# Designing a nanobody against pyruvate kinase

The target is pyruvate kinase from Bacillaceae, possibly just one domain of it.

Target sequence: MRNGVYTIDSIEKGQAKLLWREDESVEELMPIEKLGDAAKEGDLVRIESSETDVKIEFLKEETESIKEKIKAIKEQLLKRNQ

Starting nanobody, numbered sequentially along the chain: QVQLQESGGGLVQAGGSLRLSCAASGRIFSIDLWGWFRQAPGKEREFVAAIGSGSGDTNYADSVKGRFTISRDNAKNTVYLQMNSLKPEDTAVYYCAAIIITLRGEVGDYWGQGTQVTVSS

The two are predicted to dock like this:
């Protein structure tokens, strides 16, 4: 799979669908066991893959920052319509 | 460079339905928030609906709740707006928008050219 940062789009039937942040039409499926039971939809992960191994890093600070900005944008949009 | 193009607008009688689509093209980074907006002649552009990442992350303006449904198909880089029970008040140019947030927290927004929806009584 391509190296870089992915968004966990969905988790179904023990499989996580990962969307590549450089092009979200690029999807990868990964068993949830590789991500761990703390993985949630919307989390950002950095993946470094080789022929023999896949390294996974959760980007907790970036995930929280993006979620907070989206929340603020949504609140602003809803407030303007009132 | 992200380019957005709306489609699916047209003339419809009150009580009818339309489905709007907005497709993204070019170099498409992961889109953190899709939105639909509308602007009637002589009025300010107003928010209609938004959908984020993750399932069920939707928000609607009060004027369209229960009648409009936003959805996305990430594999096609497309957002949809299903508009049911249309009223003359829904007449407007509808715009889609895409919001991309970088890992550094920079916010970029991209807008389509708009599609006309006309609801006759």
């Amino acid at each position: 799979m391509r190296n870089g940062v992915y968004t966990i789009d969905s988790i179904e039937k023990g499989q996580a669908k990962l969307l590549w942040r450089e092009d979200e039409s690029v999807e990868e499926l990964m068993p949830i066991e590789k991500l761990g039971d703390a993985a949630k939809e919307g989390d950002l992960v950095r993946i470094e893959s080789s022929e023999t191994d896949v390294k996974i890093e959760f980007l907790k600070e970036e995930t929280e920052s993006i979620k907070e900005k989206i929340k603020a944008i949504k609140e602003q949009l809803l407030k303007r319509n009132q | 460079q992200v380019q957005l193009q709306e489609s699916g607008g047209g003339l419809v009688q009150a009580g009818g339905s339309l489905r709007l689509s907005c497709a993204a093209s070019g170099r498409i980074f992961s889109i953190d928030l899709w939105g639909w907006f509308r602007q009637a002649p002589g009025k300010e552009r107003e928010f209609v609906a938004a959908i984020g990442s993750g399932s069920g992350d939707t928000n609607y303006a009060d004027s369209v709740k229960g009648r409009f449904t936003i959805s996305r198909d990430n594999a096609k880089n497309t957002v949809y707006l299903q508009m049911n029970s249309l009223k003359p008040e829904d007449t407007a140019v509808y715009y889609c928008a895409a919001i991309i947030i970088t890992l550094r927290g920079e916010v970029g927004d991209y807008w389509g050219q708009g599609t006309q929806v006309t609801v006759s009584s």

All structures here are computed rather than measured, so every effect on binding is a prediction.

## The CDR loops and the target's helix

The first variant changes Asp32 to Thr in CDR1 and Leu103 to Ile in CDR3. Asp32 forms a salt bridge with target Arg21 and packs against target Ile70, while Leu103 rests on target Val5 and Glu62. Put simply, the pair is predicted to make the binder stick far less tightly. No reliable pose emerges. Threonine cannot keep the salt bridge, which is a plausible cause, but the two mutations are not separated. The starting design remains the incumbent, the best so far.

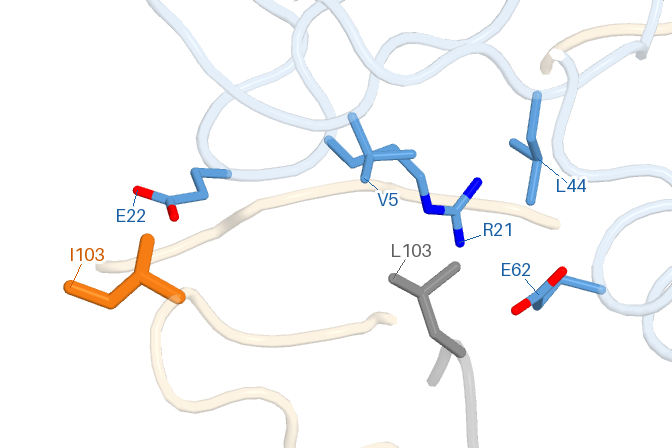
Leu103 to Ile on the earlier pose, near target Val5, Arg21 and Glu62, with the old side chain gray, the new one orange and target residues blue. In every panel, a dashed line is a polar contact in that particular model; the text goes by what most predictions agree on, which may be fewer bonds.

Next comes Gly105 to Leu, at a CDR3 position that only grazes Lys69 on the target's helix. The resulting complex is likely far looser than with the incumbent, and the model cannot place the binder with confidence. Leucine may be too bulky here, or may disturb the shape of the loop.

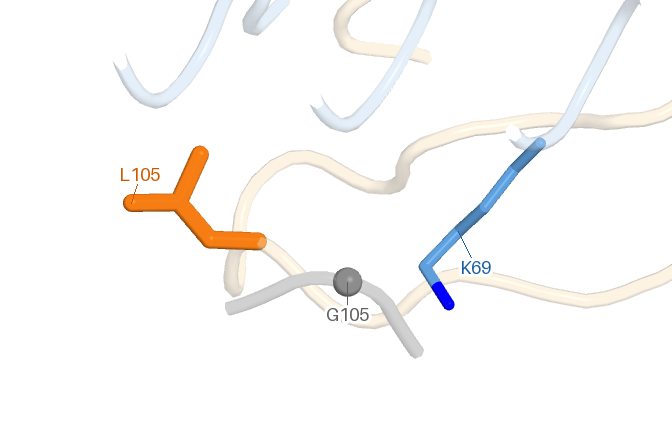
Gly105 to Leu, laid onto the earlier pose beside target Lys69.

In CDR2, Asn59 hydrogen-bonds to target Lys74 and packs against both that lysine and Leu78. According to the structural model, Asn59 to Tyr decreases binding. Tyrosine keeps the Lys74 contacts but leaves Leu78. Packing also disappears between binder Phe47 and target Leu78, binder Leu33 and target Lys74, and binder Phe29 and target Glu22. The large ring probably shifts the binder out of its close fit.

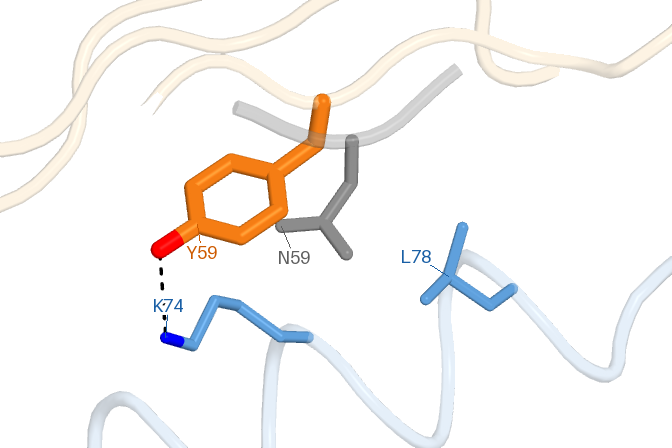
Asn59 to Tyr, with target Lys74 and Leu78.

Arg27 to Tyr and Asp32 to Tyr arrive together in CDR1. Arg27 just brushes target Glu22, whereas Asp32 pairs with target Arg21 and touches Ile70. In short, this binder is expected to hold the target far less tightly, and it has no dependable pose. Both variants that replace Asp32 fare badly, suggesting that its charge matters, although each carries a second mutation.

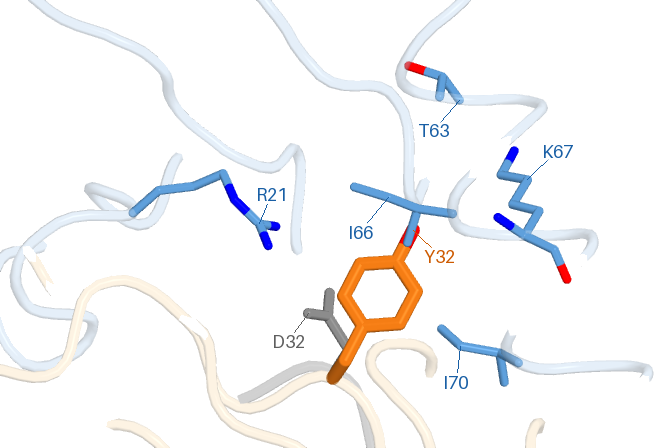
Asp32 to Tyr, laid onto the earlier pose near target Arg21, Ile66, Lys67 and Ile70.

Asp57 to Glu lengthens a CDR2 side chain that forms a salt bridge with target Lys74. The modelled complex is likely no different in strength from the incumbent's. The bridge survives, presumably because a flexible lysine can meet a carboxylate at either length. The starting design stays in place.

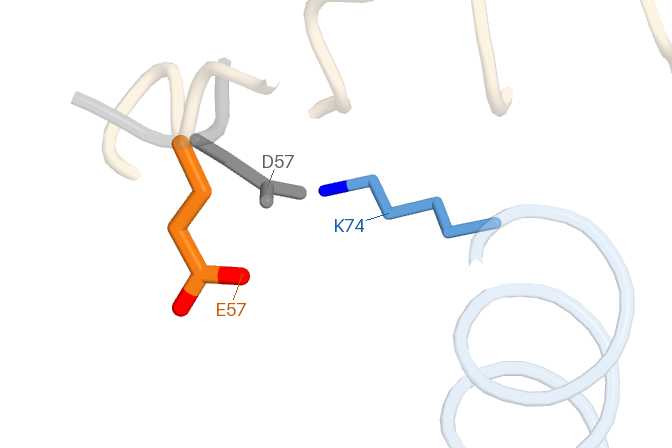
Asp57 to Glu, with target Lys74.

## The strands and the Arg21 loop

The next variant combines Ser55 to Gly with Ile101 to Leu. Ser55, in CDR2, hydrogen-bonds to target Glu41. Ile101, in CDR3, packs on helix residues Ile66, Lys69 and Ile70 of the target and makes a backbone hydrogen bond to its Arg21. The model predicts that these mutations decrease binding. The binder adopts a different pose, in which Gly55 has no stable contact and Leu101 retains only target Ile66. Isoleucine's branching may suit the helix surface better, but the lost serine bonds could also contribute.

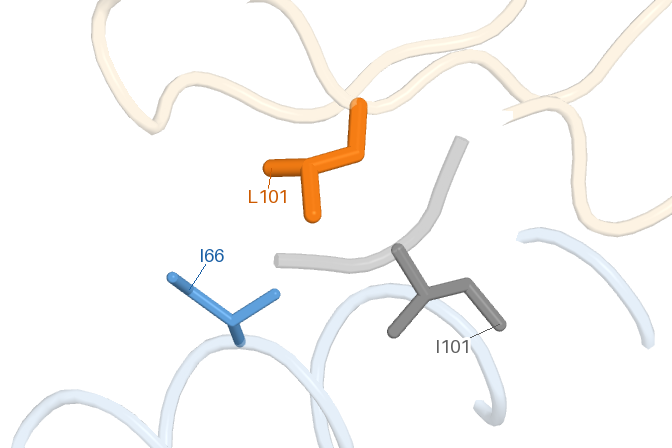
Ile101 to Leu beside target Ile66, with the old binder laid onto the new pose.

Ser30 to Arg and Leu33 to Asn both fall in CDR1. Ser30 lies against target Arg21, their backbones joined by a hydrogen bond, and Leu33 packs on target Ile73 and Lys74. Put simply, the binder is predicted to stick far less tightly. No credible pose is found. A positive charge beside target Arg21 could be responsible, as could a polar amide on a greasy stretch of helix.

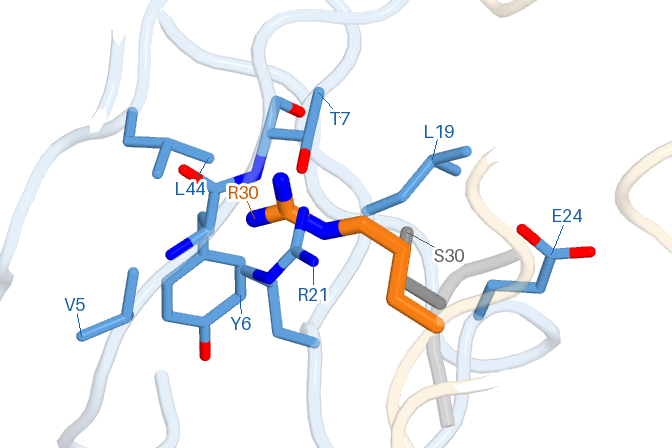
Ser30 to Arg, laid onto the earlier pose among target Thr7, Leu19, Arg21 and Glu24.

Ser30 to Phe, on its own, replaces the same small residue next to target Arg21. The complex bearing this mutation is likely tighter than with the incumbent. The backbone hydrogen bond stays, and the ring spreads over target Thr7, Leu19, Arg21 and Glu24. It appears to cover a surface that serine cannot reach, including the nonpolar stems of charged side chains. This variant becomes the incumbent.

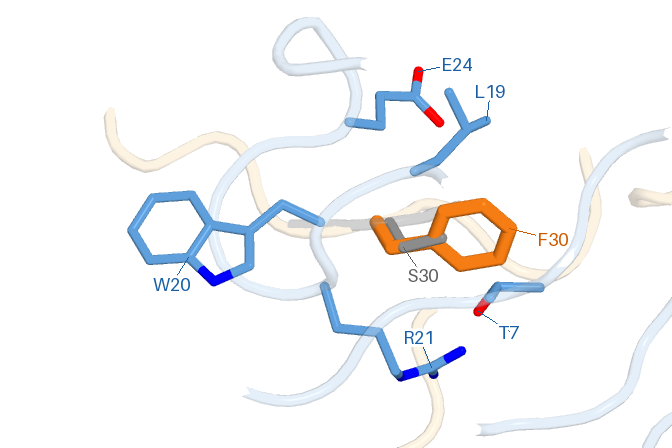
Ser30 to Phe, with target Thr7, Leu19, Arg21 and Glu24.

Phe29 to Lys and Ser55 to Lys follow. Phe29 packs on target Glu22, and Ser55 hydrogen-bonds to target Glu41. According to the structural model, binding is essentially unaffected. Lys29 keeps the packing and adds a salt bridge to target Glu22, while Lys55 trades target Glu41 for a salt bridge with Glu12. Such bridges may earn little because the charges are already well solvated by water. Neither mutation is kept.

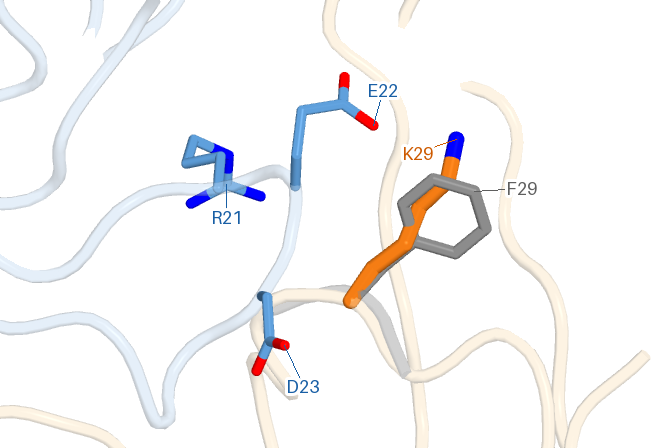
Phe29 to Lys, with target Arg21, Glu22 and Asp23.

Ser53 to Arg is paired with Leu103 to His. Ser53, in CDR2, lies at the fringe of target Thr7, Asp9 and Gly42, and Leu103 packs on target Val5 and Glu62. In short, the binder is expected to stick less tightly. Arg53 forms salt bridges with target Asp9 and Glu24, and binder residues 27 and 28 gain contacts with target Glu22 and Glu24, respectively. However, His103 keeps only target Val5, binder Ile31 stops packing on target Glu24, and binder Ser55 and Asn59 lose hydrogen bonds to target Glu41 and Lys74. The new charge pairs seem not to repay these losses, though neither mutation can be singled out.

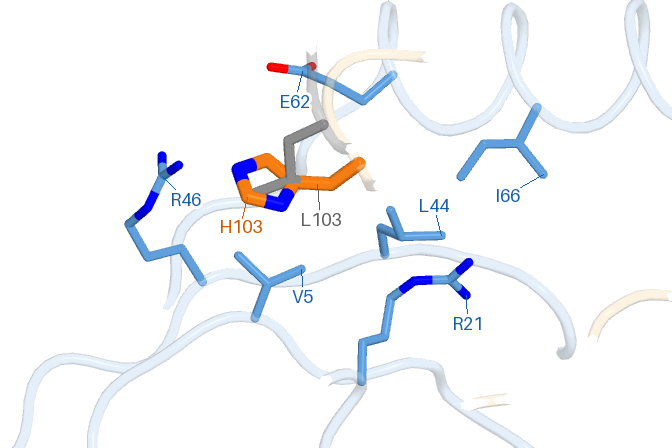
Leu103 to His, with target Val5, Arg21, Leu44 and Glu62.

Now take Phe30 to Tyr with Ser53 to Tyr. Phe30 covers the target patch around Leu19 and Arg21, while Ser53 hardly reaches the target. The resulting complex is likely tighter than with the incumbent. Tyr30 preserves the ring's contacts and adds a hydrogen bond to target Asp9, and Tyr53 packs on target Glu41, Gly42 and Lys67. Binder Ile28 gains a backbone hydrogen bond with target Glu24 and binder Leu33 gains packing on target Ile73, while CDR3 lets go of target Ile70 and Glu62. Either the added hydroxyl or the added ring could account for the gain. Both mutations pass into the new incumbent.

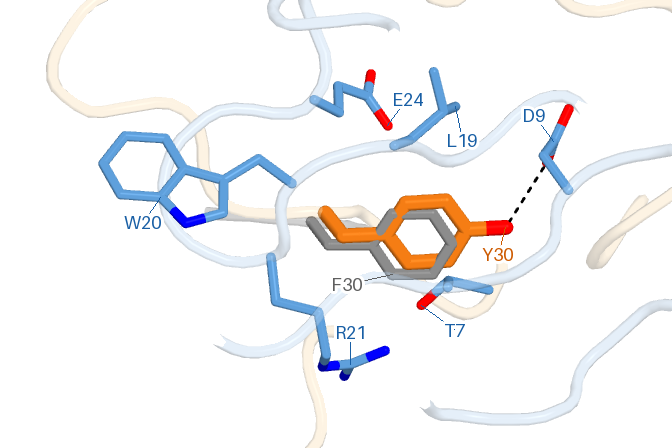
Phe30 to Tyr, with target Thr7, Asp9, Leu19, Arg21 and Glu24.

## CDR3 and its neighbors along the helix

Tyr30 to Lys and Ile99 to Glu alter the ring lying on target Leu19 and Arg21 and a CDR3 side chain packed against target Ile73. The model predicts a large decrease in binding and yields no trustworthy pose. Each mutation puts a charge where nonpolar surface was packed, so either could be the cause.

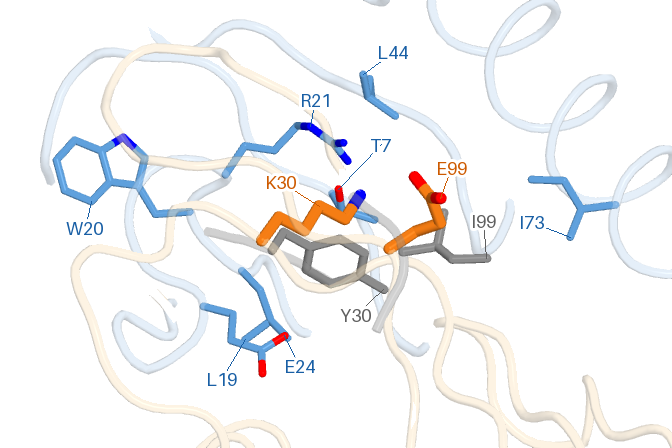
Tyr30 to Lys and Ile99 to Glu, laid onto the earlier pose with target Leu19, Arg21, Glu24 and Ile73.

Asp57 to Glu returns, this time with Gly105 to Ala. Asp57 now holds target Lys74 through a backbone hydrogen bond as well as the salt bridge, and Gly105 skims target Lys69. Put simply, the binder is predicted to stick about as before. Glu57 keeps both interactions. Ala105 packs on target Lys69, binder Val107 reaches target Lys69 and Ile73, and binder Ile101 regains target Ile70. Position 105 evidently tolerates a methyl group, unlike leucine, but the contacts do not explain why the extra packing brings no benefit. The incumbent is unchanged.

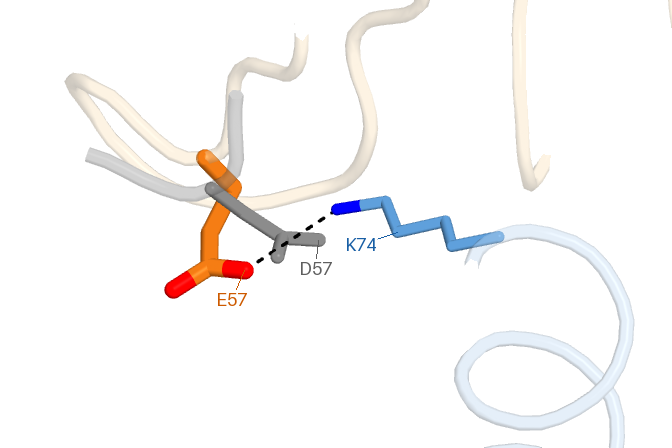
Asp57 to Glu, with target Lys74.

Leu103 to Pro changes a CDR3 residue that, in the incumbent, packs only on target Val5. The complex with proline is likely looser. Pro103 makes no lasting contact, and binder Tyr53 comes away from target Lys67. Proline probably lacks leucine's reach and may also constrain the loop. Leu103 stays.

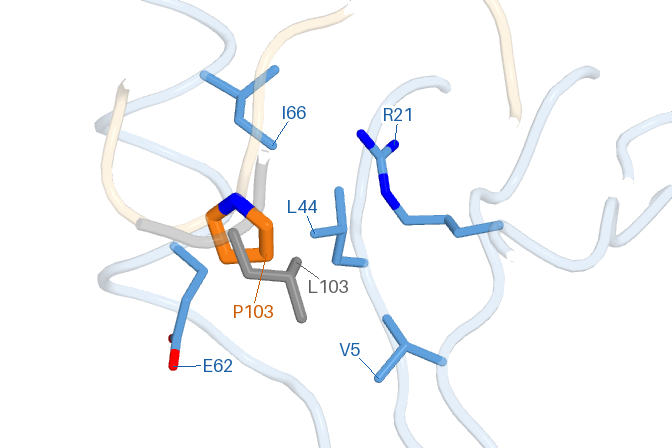
Leu103 to Pro, with target Val5, Arg21, Leu44 and Glu62.

## The acidic loop and the patch beside it

Ile28 to Lys and Phe29 to Ile face the target's run of Glu22, Asp23 and Glu24. Ile28 makes a backbone hydrogen bond with target Glu24, and Phe29 packs on target Glu22. According to the structural model, the pair increases binding. Lys28 keeps the backbone bond and packs on target Asp23, while Ile29 only brushes the loop. Framework Asn77 gains a hydrogen bond to target Glu24, and binder Leu103 recovers target Glu62. A positive charge may suit this acidic stretch even without a salt bridge, or the smaller residue at 29 may let CDR1 settle. Both mutations join the incumbent.

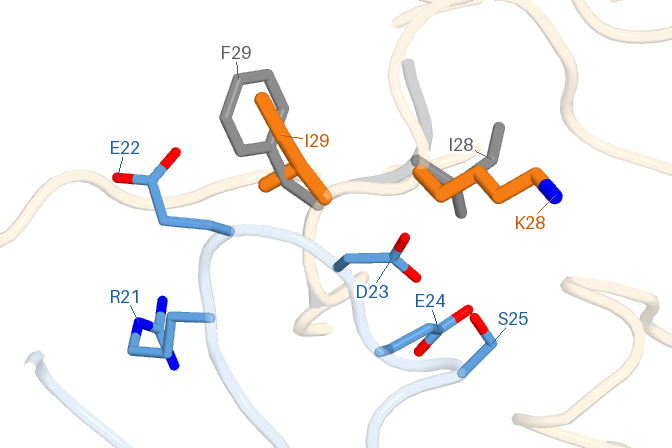
Ile28 to Lys and Phe29 to Ile, along target Arg21 to Ser25.

Tyr30 to Glu replaces the ring that packs on target Thr7, Leu19, Arg21 and Glu24 and hydrogen-bonds to Asp9. In short, this binder is expected to stick far less tightly, and no convincing pose remains. Although glutamate might pair with target Arg21, it gives up the ring's packing and brings a negative charge near target Asp9 and Glu24. As a lone mutation, it supports the inference that this site favors an uncharged aromatic residue.

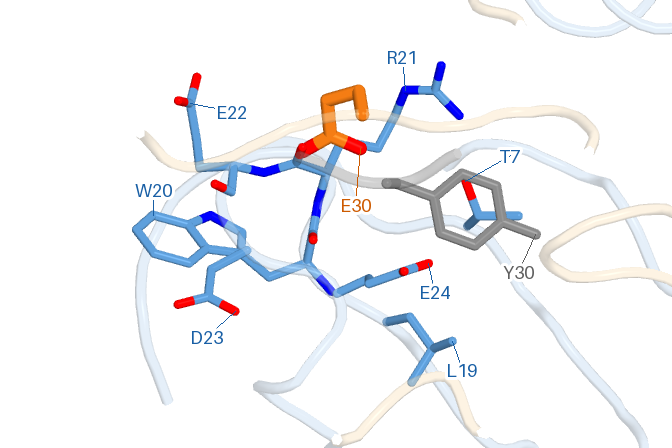
Tyr30 to Glu, laid onto the earlier pose with target Thr7, Leu19, Arg21 and Glu24.

Tyr53 to Ser restores the original residue in place of the ring packed on target Glu41, Gly42 and Lys67. The modelled complex is likely looser than with the incumbent. Serine only grazes target Thr7 and Gly42, and binder Lys28 loses target Asp23, although binder Ile101 regains target Ile70. This reversal isolates Tyr53 and suggests that its packing contributes in its own right, so the tyrosine is kept.

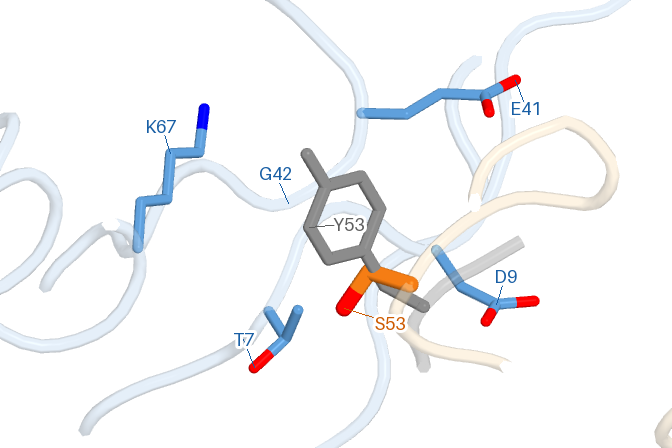
Tyr53 to Ser, with target Thr7, Glu41, Gly42 and Lys67.

## What this target wants from a binder

The best design overall carries Ile28 to Lys, Phe29 to Ile, Ser30 to Tyr and Ser53 to Tyr. It is predicted to bind far better than the start, with a confidently modelled interface.

Final sequence: QVQLQESGGGLVQAGGSLRLSCAASGRKIYIDLWGWFRQAPGKEREFVAAIGYGSGDTNYADSVKGRFTISRDNAKNTVYLQMNSLKPEDTAVYYCAAIIITLRGEVGDYWGQGTQVTVSS

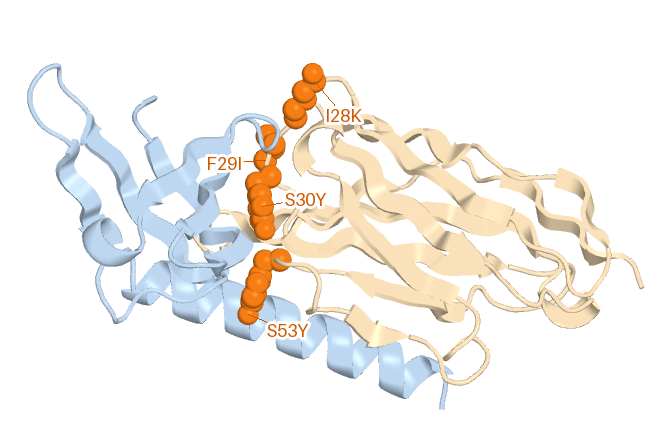
The final complex, with the target pale blue, the binder pale orange and side chains that differ from the start as orange spheres.

The predictions favor aromatic rings at two binder positions: 30, over target Thr7, Leu19 and Arg21, and 53, against target Glu41, Gly42 and Lys67. Along the target's acidic loop, they favor Lys28 with Ile29, while framework Arg72, Asn74 and Asn77 all engage target Glu24.

On the target's helix, the favored design keeps hydrophobic Leu33, Phe37, Phe47, Ile99 and Ile101 against the surface from Ile66 to Leu78, with binder Leu103 reaching target Val5 and Glu62. It also keeps binder Asp32 opposite target Arg21, and a compact Asn59 plus either acidic residue at 57 opposite target Lys74.

The predictions argue against a charge at binder position 30, bulk at 59 or 105, proline at 103 and, less certainly, replacing Asp32 or making the hydrophobic helix contacts polar. Added salt bridges bring no predicted gain in the variants that form them, so the better prospect is to fill uncovered surface while preserving the existing fit.